# Editing an antibody Fv against a DUF1643 protein

The target was a DUF1643 domain-containing protein from Eubacteriales.

Target sequence, whose residues carry no prefix: MSMANTIETNSTVKTTAVFSKNRKDRYLLKAEWDSNKKSFAIIMTFPSSADELTLNQTTMLVSNEAIKNDFGSVSIVNVFSSINNEAPKIDKTNTSIVMRECENADTIIVAYGRNTSHEEEKRTF

Starting Fv, numbered sequentially along its heavy (H:) and light (L:) chains: VH: QVQLVQSGAEVKKPGASVKLSCKASGFTSNVYAISWVRQAPGQGLEWMGEIVLQLGTTNYAQKFQGRVTITADTSTSTAYMELSSLRSEDTAVYYCARSLPLIVPEYPPRIRFVLSSWGQGTLVTVSS VL: DIQMTQSPSSLSASVGDKVTITCHASQGISDNLAWYQQKPGKAPKPLIYAADDLMSGVPSRFSGGGSGADYTLTISSLQPEDFATYYCQQYYSLPLTFGQGTKVEIK

A model of the two together, with the target as the first chain:
Amino acid sequence: MSMANTIETNSTVKTTAVFSKNRKDRYLLKAEWDSNKKSFAIIMTFPSSADELTLNQTTMLVSNEAIKNDFGSVSIVNVFSSINNEAPKIDKTNTSIVMRECENADTIIVAYGRNTSHEEEKRTF
Amino acid sequence: QVQLVQSGAEVKKPGASVKLSCKASGFTSNVYAISWVRQAPGQGLEWMGEIVLQLGTTNYAQKFQGRVTITADTSTSTAYMELSSLRSEDTAVYYCARSLPLIVPEYPPRIRFVLSSWGQGTLVTVSS
Amino acid sequence: DIQMTQSPSSLSASVGDKVTITCHASQGISDNLAWYQQKPGKAPKPLIYAADDLMSGVPSRFSGGGSGADYTLTISSLQPEDFATYYCQQYYSLPLTFGQGTKVEIK
């Protein structure tokens, strides 16, 4: 079939995940789609099991809000590094990665310790 | 990088008030906190208070409670600090600083702040 | 409030010297400690957070140490640009409090 009345568009997203060796901790989940745009970091409480390929609903919603607001990347970091809040612990590697991502971001959202509803969470993006 | 540009020097008489401004590029999120820190001539640094922009919450050092008011206008990317009932001891350079949220690995988690980017400072002189 | 006490108040040193500054908190602060450098007429610049983690772009000759209530800043080989006043600061609790400063002067 001729494609005379169609257009094809393409995009590339580079995703990065940083885990502990045993993969029980996730320190970072980052997606980048436009290095010429502002960067966005969000701090949550516990990581999910999502990785650089396998997204979950939270990762998808945060990334879509970043795109909608004209950001070029999103970094998802957490207060605790243990996946699915299994055995929360103090982790200095996590502290260093959170600080690095926040230092480098143009915008930082803290999404823990807040009295938030779905409406308030949507509004903070 | 966040850049903070403060308003110019002020000369005030005892009993007056002063309102300083601090304009930030990238001042677009309710997540940032802005702190105000002063430094009297030849002296050290003294934290006065903060505004947590995401929540609109203010926290003041007890020494300044009742005299200091910190506000922000996100539409202009500007924070303000007003200090009333000025005394000669209030003569100082006043800095605004962007607070980076820092994770303290404690349970339950709480927001802590490192003062990452500082404005150039504003000299306020209080004399009769 | 948490009181922060630095030692010494000032020191004289030569380029190439190792310099150590100490900071004592009136209670344990669980590594919630930052170090700042301030040059005359300039705003402070953060060097270290979390007691021993360097801010981005800070030279590796700077290092932090200590735990609990007692912390150190070390400059392993002093350079001409390192002559400044250094402040420690706790962020364990509000109000945020600073040490009184340590002036590092050229000998």

Every structure and binding outcome here was computed, and none was measured.

## H:L55F/H:I111L/L:L96W

Our first mutant changed CDR-H2, CDR-H3 and CDR-L3 together. The starting Fv could not be placed reliably on the target, so the old residues had no known partners. The substitutions enhanced predicted affinity, and this mutant became the parent.

H:Leu111 lay against Val110 and Tyr112, H:Phe55 grazed Gly113, and L:Trp96 made no lasting contact. The leucine's hydrophobic fit may have helped, but we could not separate the three edits.

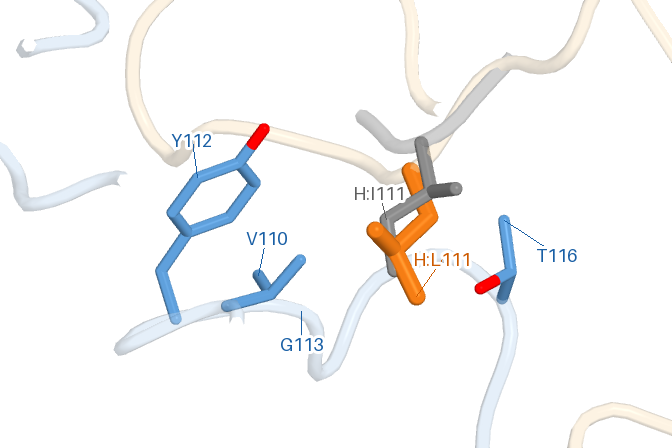
H:I111L beside Val110, Tyr112, Gly113 and Thr116, with the old side chain gray, the new one orange and target residues blue. Here and below, any dashes link polar atoms that lie close in one sampled model; the text follows the consensus of the predictions, so the two can differ.

## H:V31I

Next, isoleucine replaced H:Val31, a CDR-H1 residue with no steady partner. This yielded a binder predicted to grip just as firmly, so we kept the parent. The pose shifted, but the extra carbon apparently found nothing to touch.

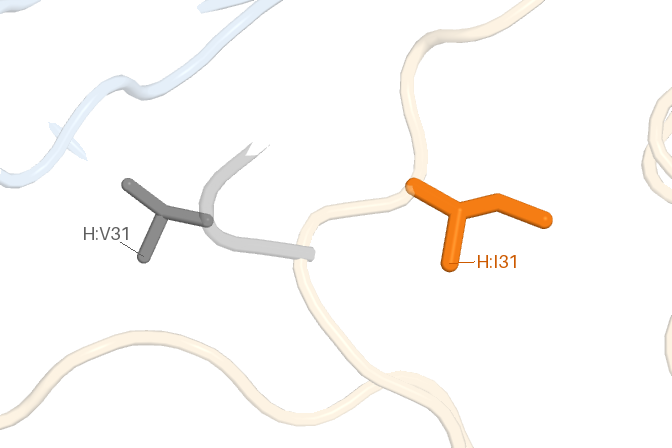
H:V31I, with the old binder overlaid on the new pose and no target residue near enough to draw.

## H:E106P/H:L111F/L:M55L

In CDR-H3, H:Glu106 brushed Phe80 and H:Leu111 rested on Val110 and Tyr112, while L:Met55 in CDR-L2 just reached Glu103. Changing all three made the Fv bind worse in the model, and we dropped them.

No dependable pose remained. Proline may have distorted the loop, or phenylalanine crowded its site, but neither was tested alone.

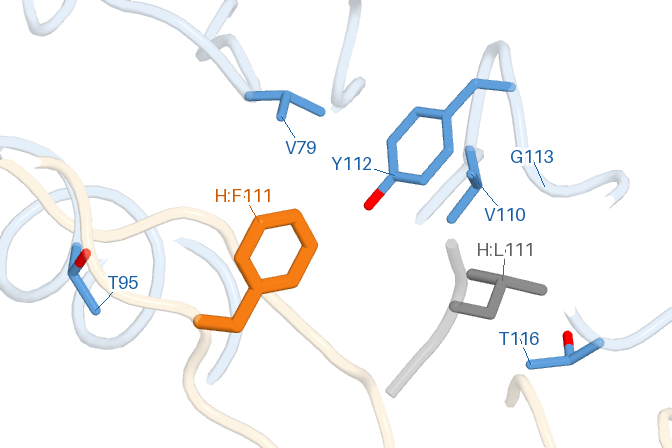
H:L111F overlaid on the parent's pose, near Val79, Val110 and Tyr112.

## H:V31T/H:Q54P/H:F55Y

H:Val31 had no regular contact. In CDR-H2, H:Gln54 hydrogen-bonded to the Val110 backbone and H:Phe55 skimmed Gly113. These substitutions reduced predicted affinity, and the parent stayed.

The docking became uncertain. Proline cannot reproduce glutamine's hydrogen bond, which made it a suspect, although the other edits could have contributed.

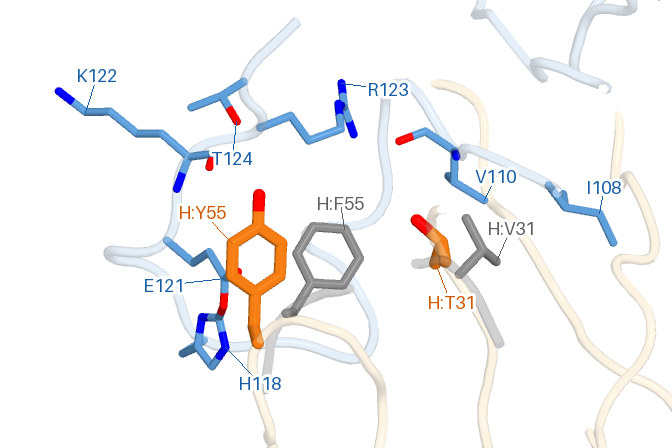
H:F55Y and H:V31T overlaid on the parent's pose, with target residues including Ile108, Val110 and Lys122.

## H:Y32F

This edit removed the hydroxyl from H:Tyr32 in CDR-H1, which had no consistent partner. The resulting binder was predicted to grip more firmly and became the parent.

The pose moved, and H:Phe32 settled on Ile108 and Val110, although L:Ala50 lost its backbone hydrogen bond to Lys92. Presumably the ring sat more easily on this greasy strand without a polar group to bury.

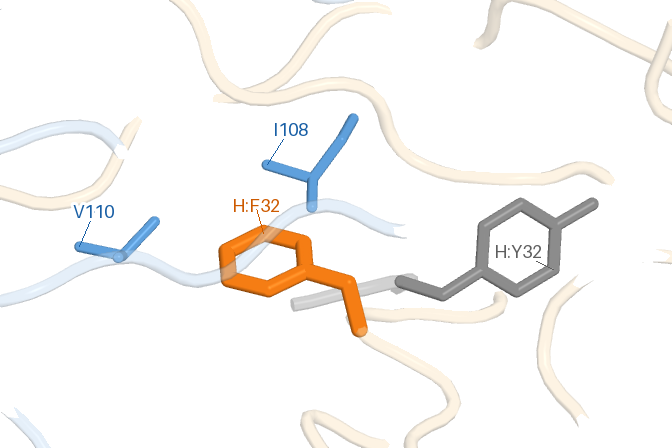
H:Y32F beside the target's Ile108 and Val110.

## H:Q54Y

H:Gln54 now lay against Ile109 and Val110, still hydrogen-bonding to the latter's backbone. Tyrosine here made the Fv bind far worse in the model, and we discarded it.

The complex no longer had a credible arrangement. A bulky ring probably could not match the slender amide's fit or its bond to the strand.

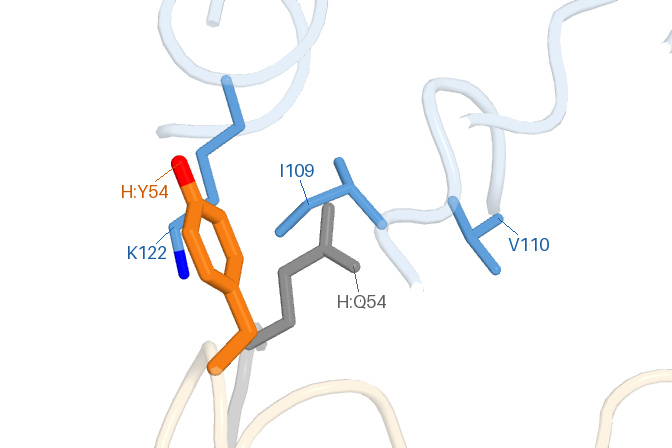
H:Q54Y overlaid on the parent's pose, near Ile109, Val110 and Lys122.

## H:V31S

We returned to H:Val31, still without a partner, and tried serine. The substitution was neutral for predicted affinity, leaving the parent unchanged. Like isoleucine, serine made no stable contact, suggesting that this position lay outside the interface.

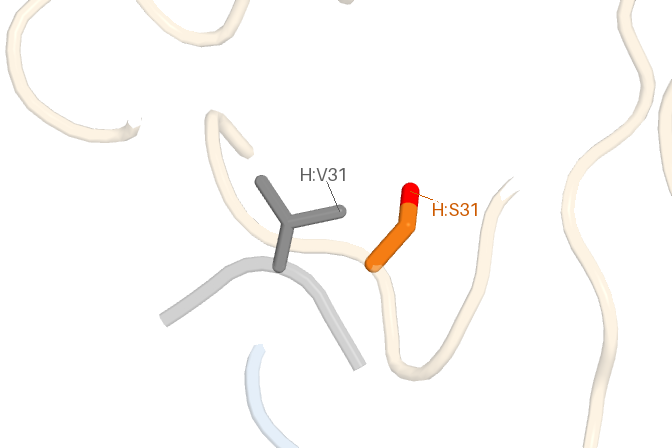
H:V31S, with the old binder overlaid on the new pose and no target residue within drawing range.

## H:V114L

H:Val114 in CDR-H3 only just reached Met99 on a target helix. Leucine yielded a firmer predicted grip, and we carried it forward. H:Leu114 nestled against Met99, its longer side chain probably closing a gap between two nonpolar surfaces.

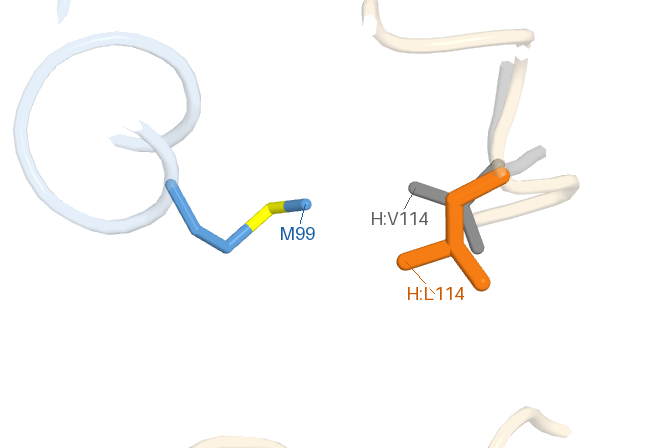
H:V114L beside the target's Met99.

## H:F55K

H:Phe55 made glancing contacts with Val110, Gly113 and Asn115. Lysine made the Fv bind worse in the model and was not kept. It held no steady contact, so even the ring's light touch may have been useful. Nearby Arg114 might also have repelled the positive charge.

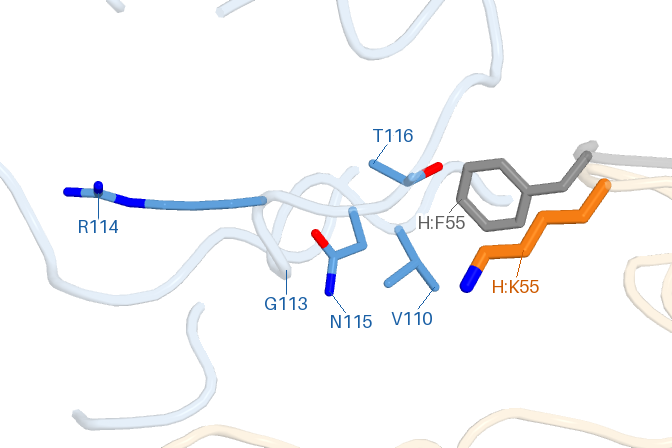
H:F55K near Val110, Gly113, Arg114, Asn115 and Thr116.

## L:D53L

In CDR-L2, L:Asp53 formed a salt bridge with Lys92. The leucine substitution enhanced predicted affinity, giving us a new parent.

L:Leu53 lay across Lys92, Thr95 and Ser96, and neighboring L:Asp52 gained contact with Lys92. Exposed salt bridges often contribute little because water competes for the charges, so covering more of the helix was plausibly worth more.

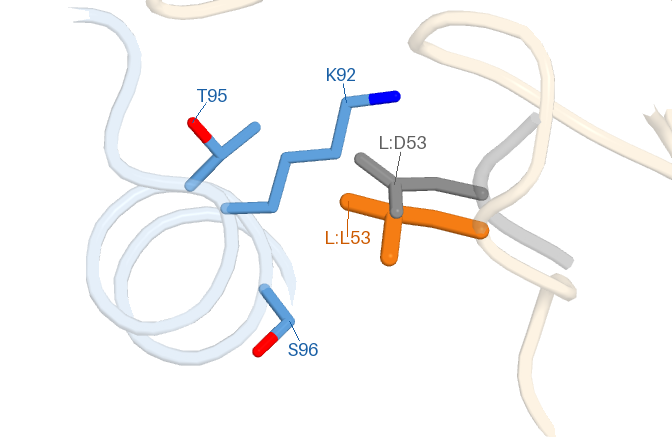
L:D53L beside Lys92, Thr95 and Ser96.

## H:P101F

H:Pro101 in CDR-H3 sat against Ile43 and Ile108. Phenylalanine yielded a binder predicted to grip far less firmly, and we set it aside.

The ring touched Ile43 and Val110, but H:Asn30 lost its hydrogen bond to Thr107 and H:Leu114 left Met99. Added bulk, or the loss of proline's rigidity, likely unsettled the surrounding interface.

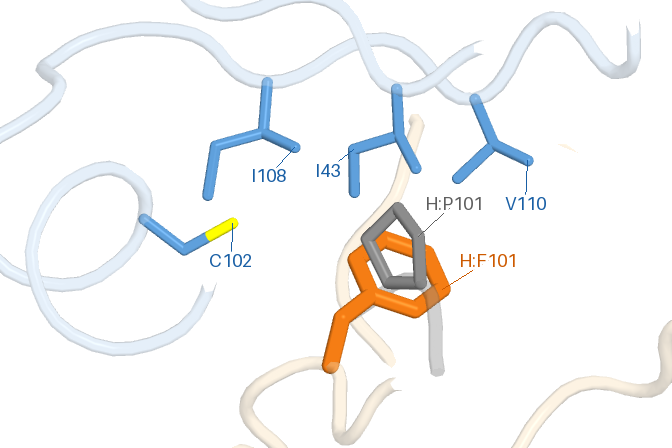
H:P101F among Ile43, Cys102, Ile108 and Val110.

## H:Y107F

Further along CDR-H3, H:Tyr107 leaned on Phe80. With phenylalanine, the Fv bound no differently in the model, so the parent stood. The contact with Phe80 persisted, suggesting that the hydroxyl added little.

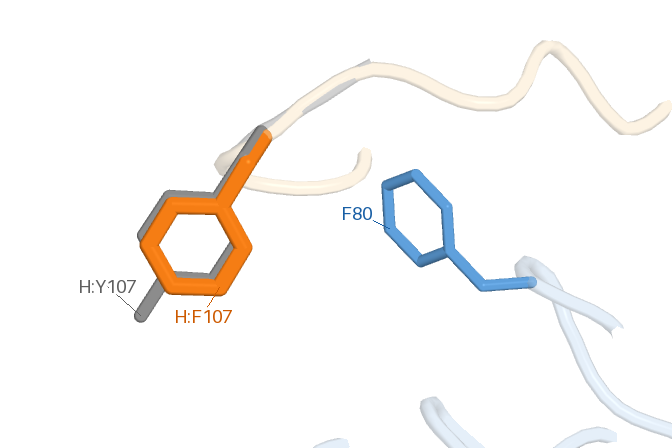
H:Y107F beside Phe80, with the old binder overlaid on the new pose.

## H:I103Y

H:Ile103, also in CDR-H3, fitted among Ile43, Val79 and Val98. The tyrosine substitution reduced predicted affinity and was dropped.

Tyrosine traded Val98 for Phe125, and the pose shifted. H:Gln54 gained contact with Val110 and L:Met55 with Glu103, but the links from H:Asn30 to Thr107, H:Pro105 to Lys89 and H:Leu111 to Val110 disappeared. This hydrophobic site seemed better suited to a compact aliphatic group.

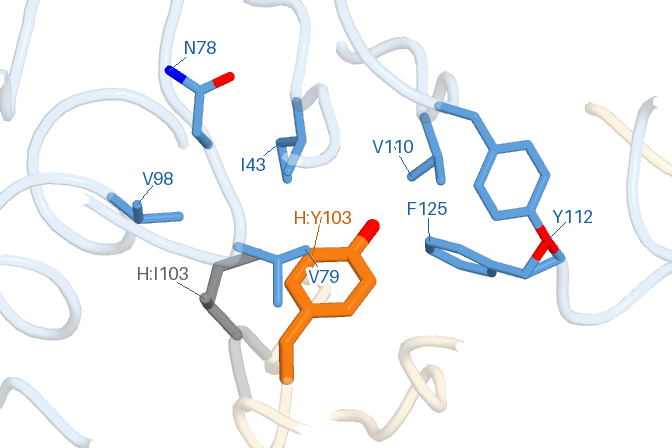
H:I103Y with target residues including Ile43, Val79, Val98 and Phe125.

## L:Y49F

The framework residue L:Tyr49 rested on Thr95 and Met99. Phenylalanine yielded much the same predicted grip, and we retained the parent.

Both contacts survived, so the ring probably did the work. Elsewhere, H:Tyr107 picked up Phe46, while H:Asn30 lost its bond to Thr107 and H:Pro105 left Lys89.

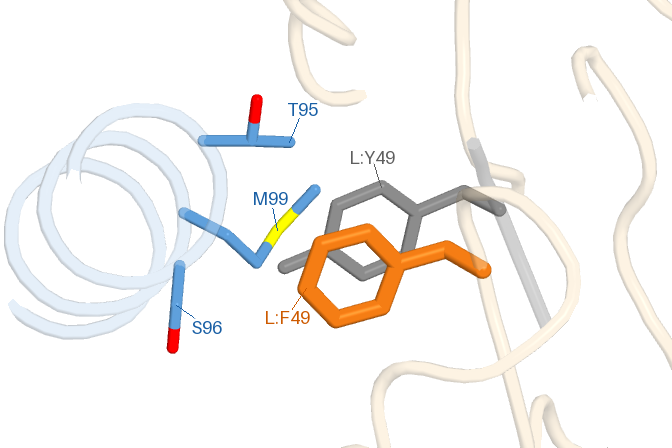
L:Y49F beside Thr95, Ser96 and Met99.

## L:L94I

L:Leu94 in CDR-L3 touched His118. Isoleucine made no real difference to modelled binding and was not adopted. It also reached His118, which apparently accepted either shape. H:Pro101 gained contact with Cys102, while L:Asp52 no longer lay against Lys92.

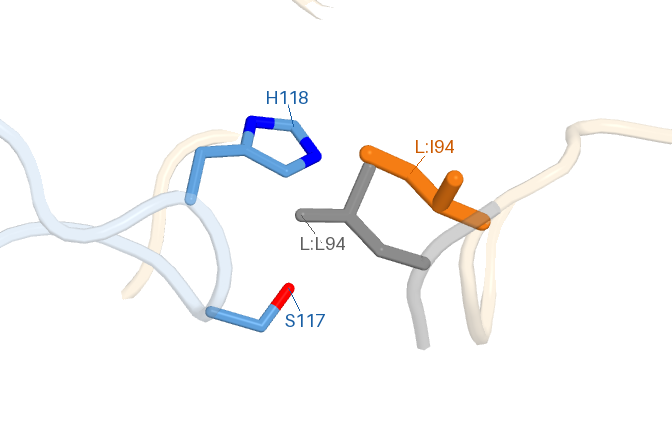
L:L94I beside Ser117 and His118.

## What the predictions favor

The best design combined H:L55F/H:I111L/L:L96W with H:Y32F, H:V114L and L:D53L. It had a confidently modelled interface and was predicted to bind far better than the starting Fv.

Its sequence was: VH: QVQLVQSGAEVKKPGASVKLSCKASGFTSNVFAISWVRQAPGQGLEWMGEIVLQFGTTNYAQKFQGRVTITADTSTSTAYMELSSLRSEDTAVYYCARSLPLIVPEYPPRLRFLLSSWGQGTLVTVSS VL: DIQMTQSPSSLSASVGDKVTITCHASQGISDNLAWYQQKPGKAPKPLIYAADLLMSGVPSRFSGGGSGADYTLTISSLQPEDFATYYCQQYYSLPWTFGQGTKVEIK

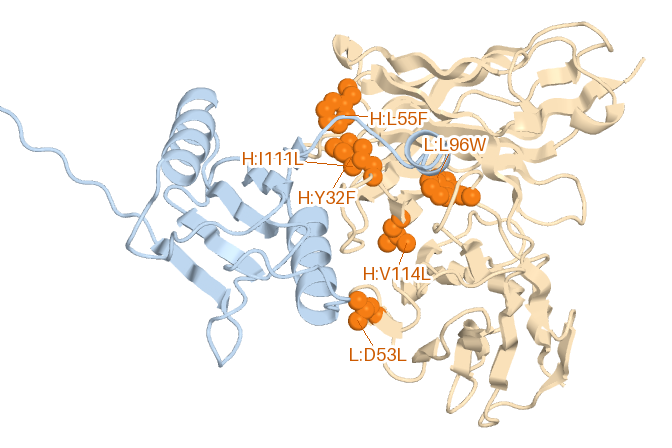
The whole final complex, with the target pale blue, the binder pale orange and side chains differing from the start as orange spheres.

The predictions favored well-fitted nonpolar side chains over the target's hydrophobic surface. H:Pro101 and H:Ile103 covered the patch around Ile43, while H:Phe32 and H:Leu111 met Val110. Along the helix, H:Leu100, H:Leu102, H:Leu114 and the ring of L:Tyr49 surrounded Met99, and leucine outdid aspartate at L:53.

Polar contacts framed this core. H:Gln54 bonded to the Val110 backbone, H:Asn30 to Asp106 and Thr107, and L:Asp31 and L:Asp52 paired with Lys92. At the edges, H:Phe55 met Arg114, either ring served at H:107, and leucine or isoleucine suited L:94. Position H:31 offered no gain.

The changes to avoid, by these predictions, were large aromatics at H:54, H:101 and H:103, lysine at H:55, and a hydroxyl on the ring at H:32.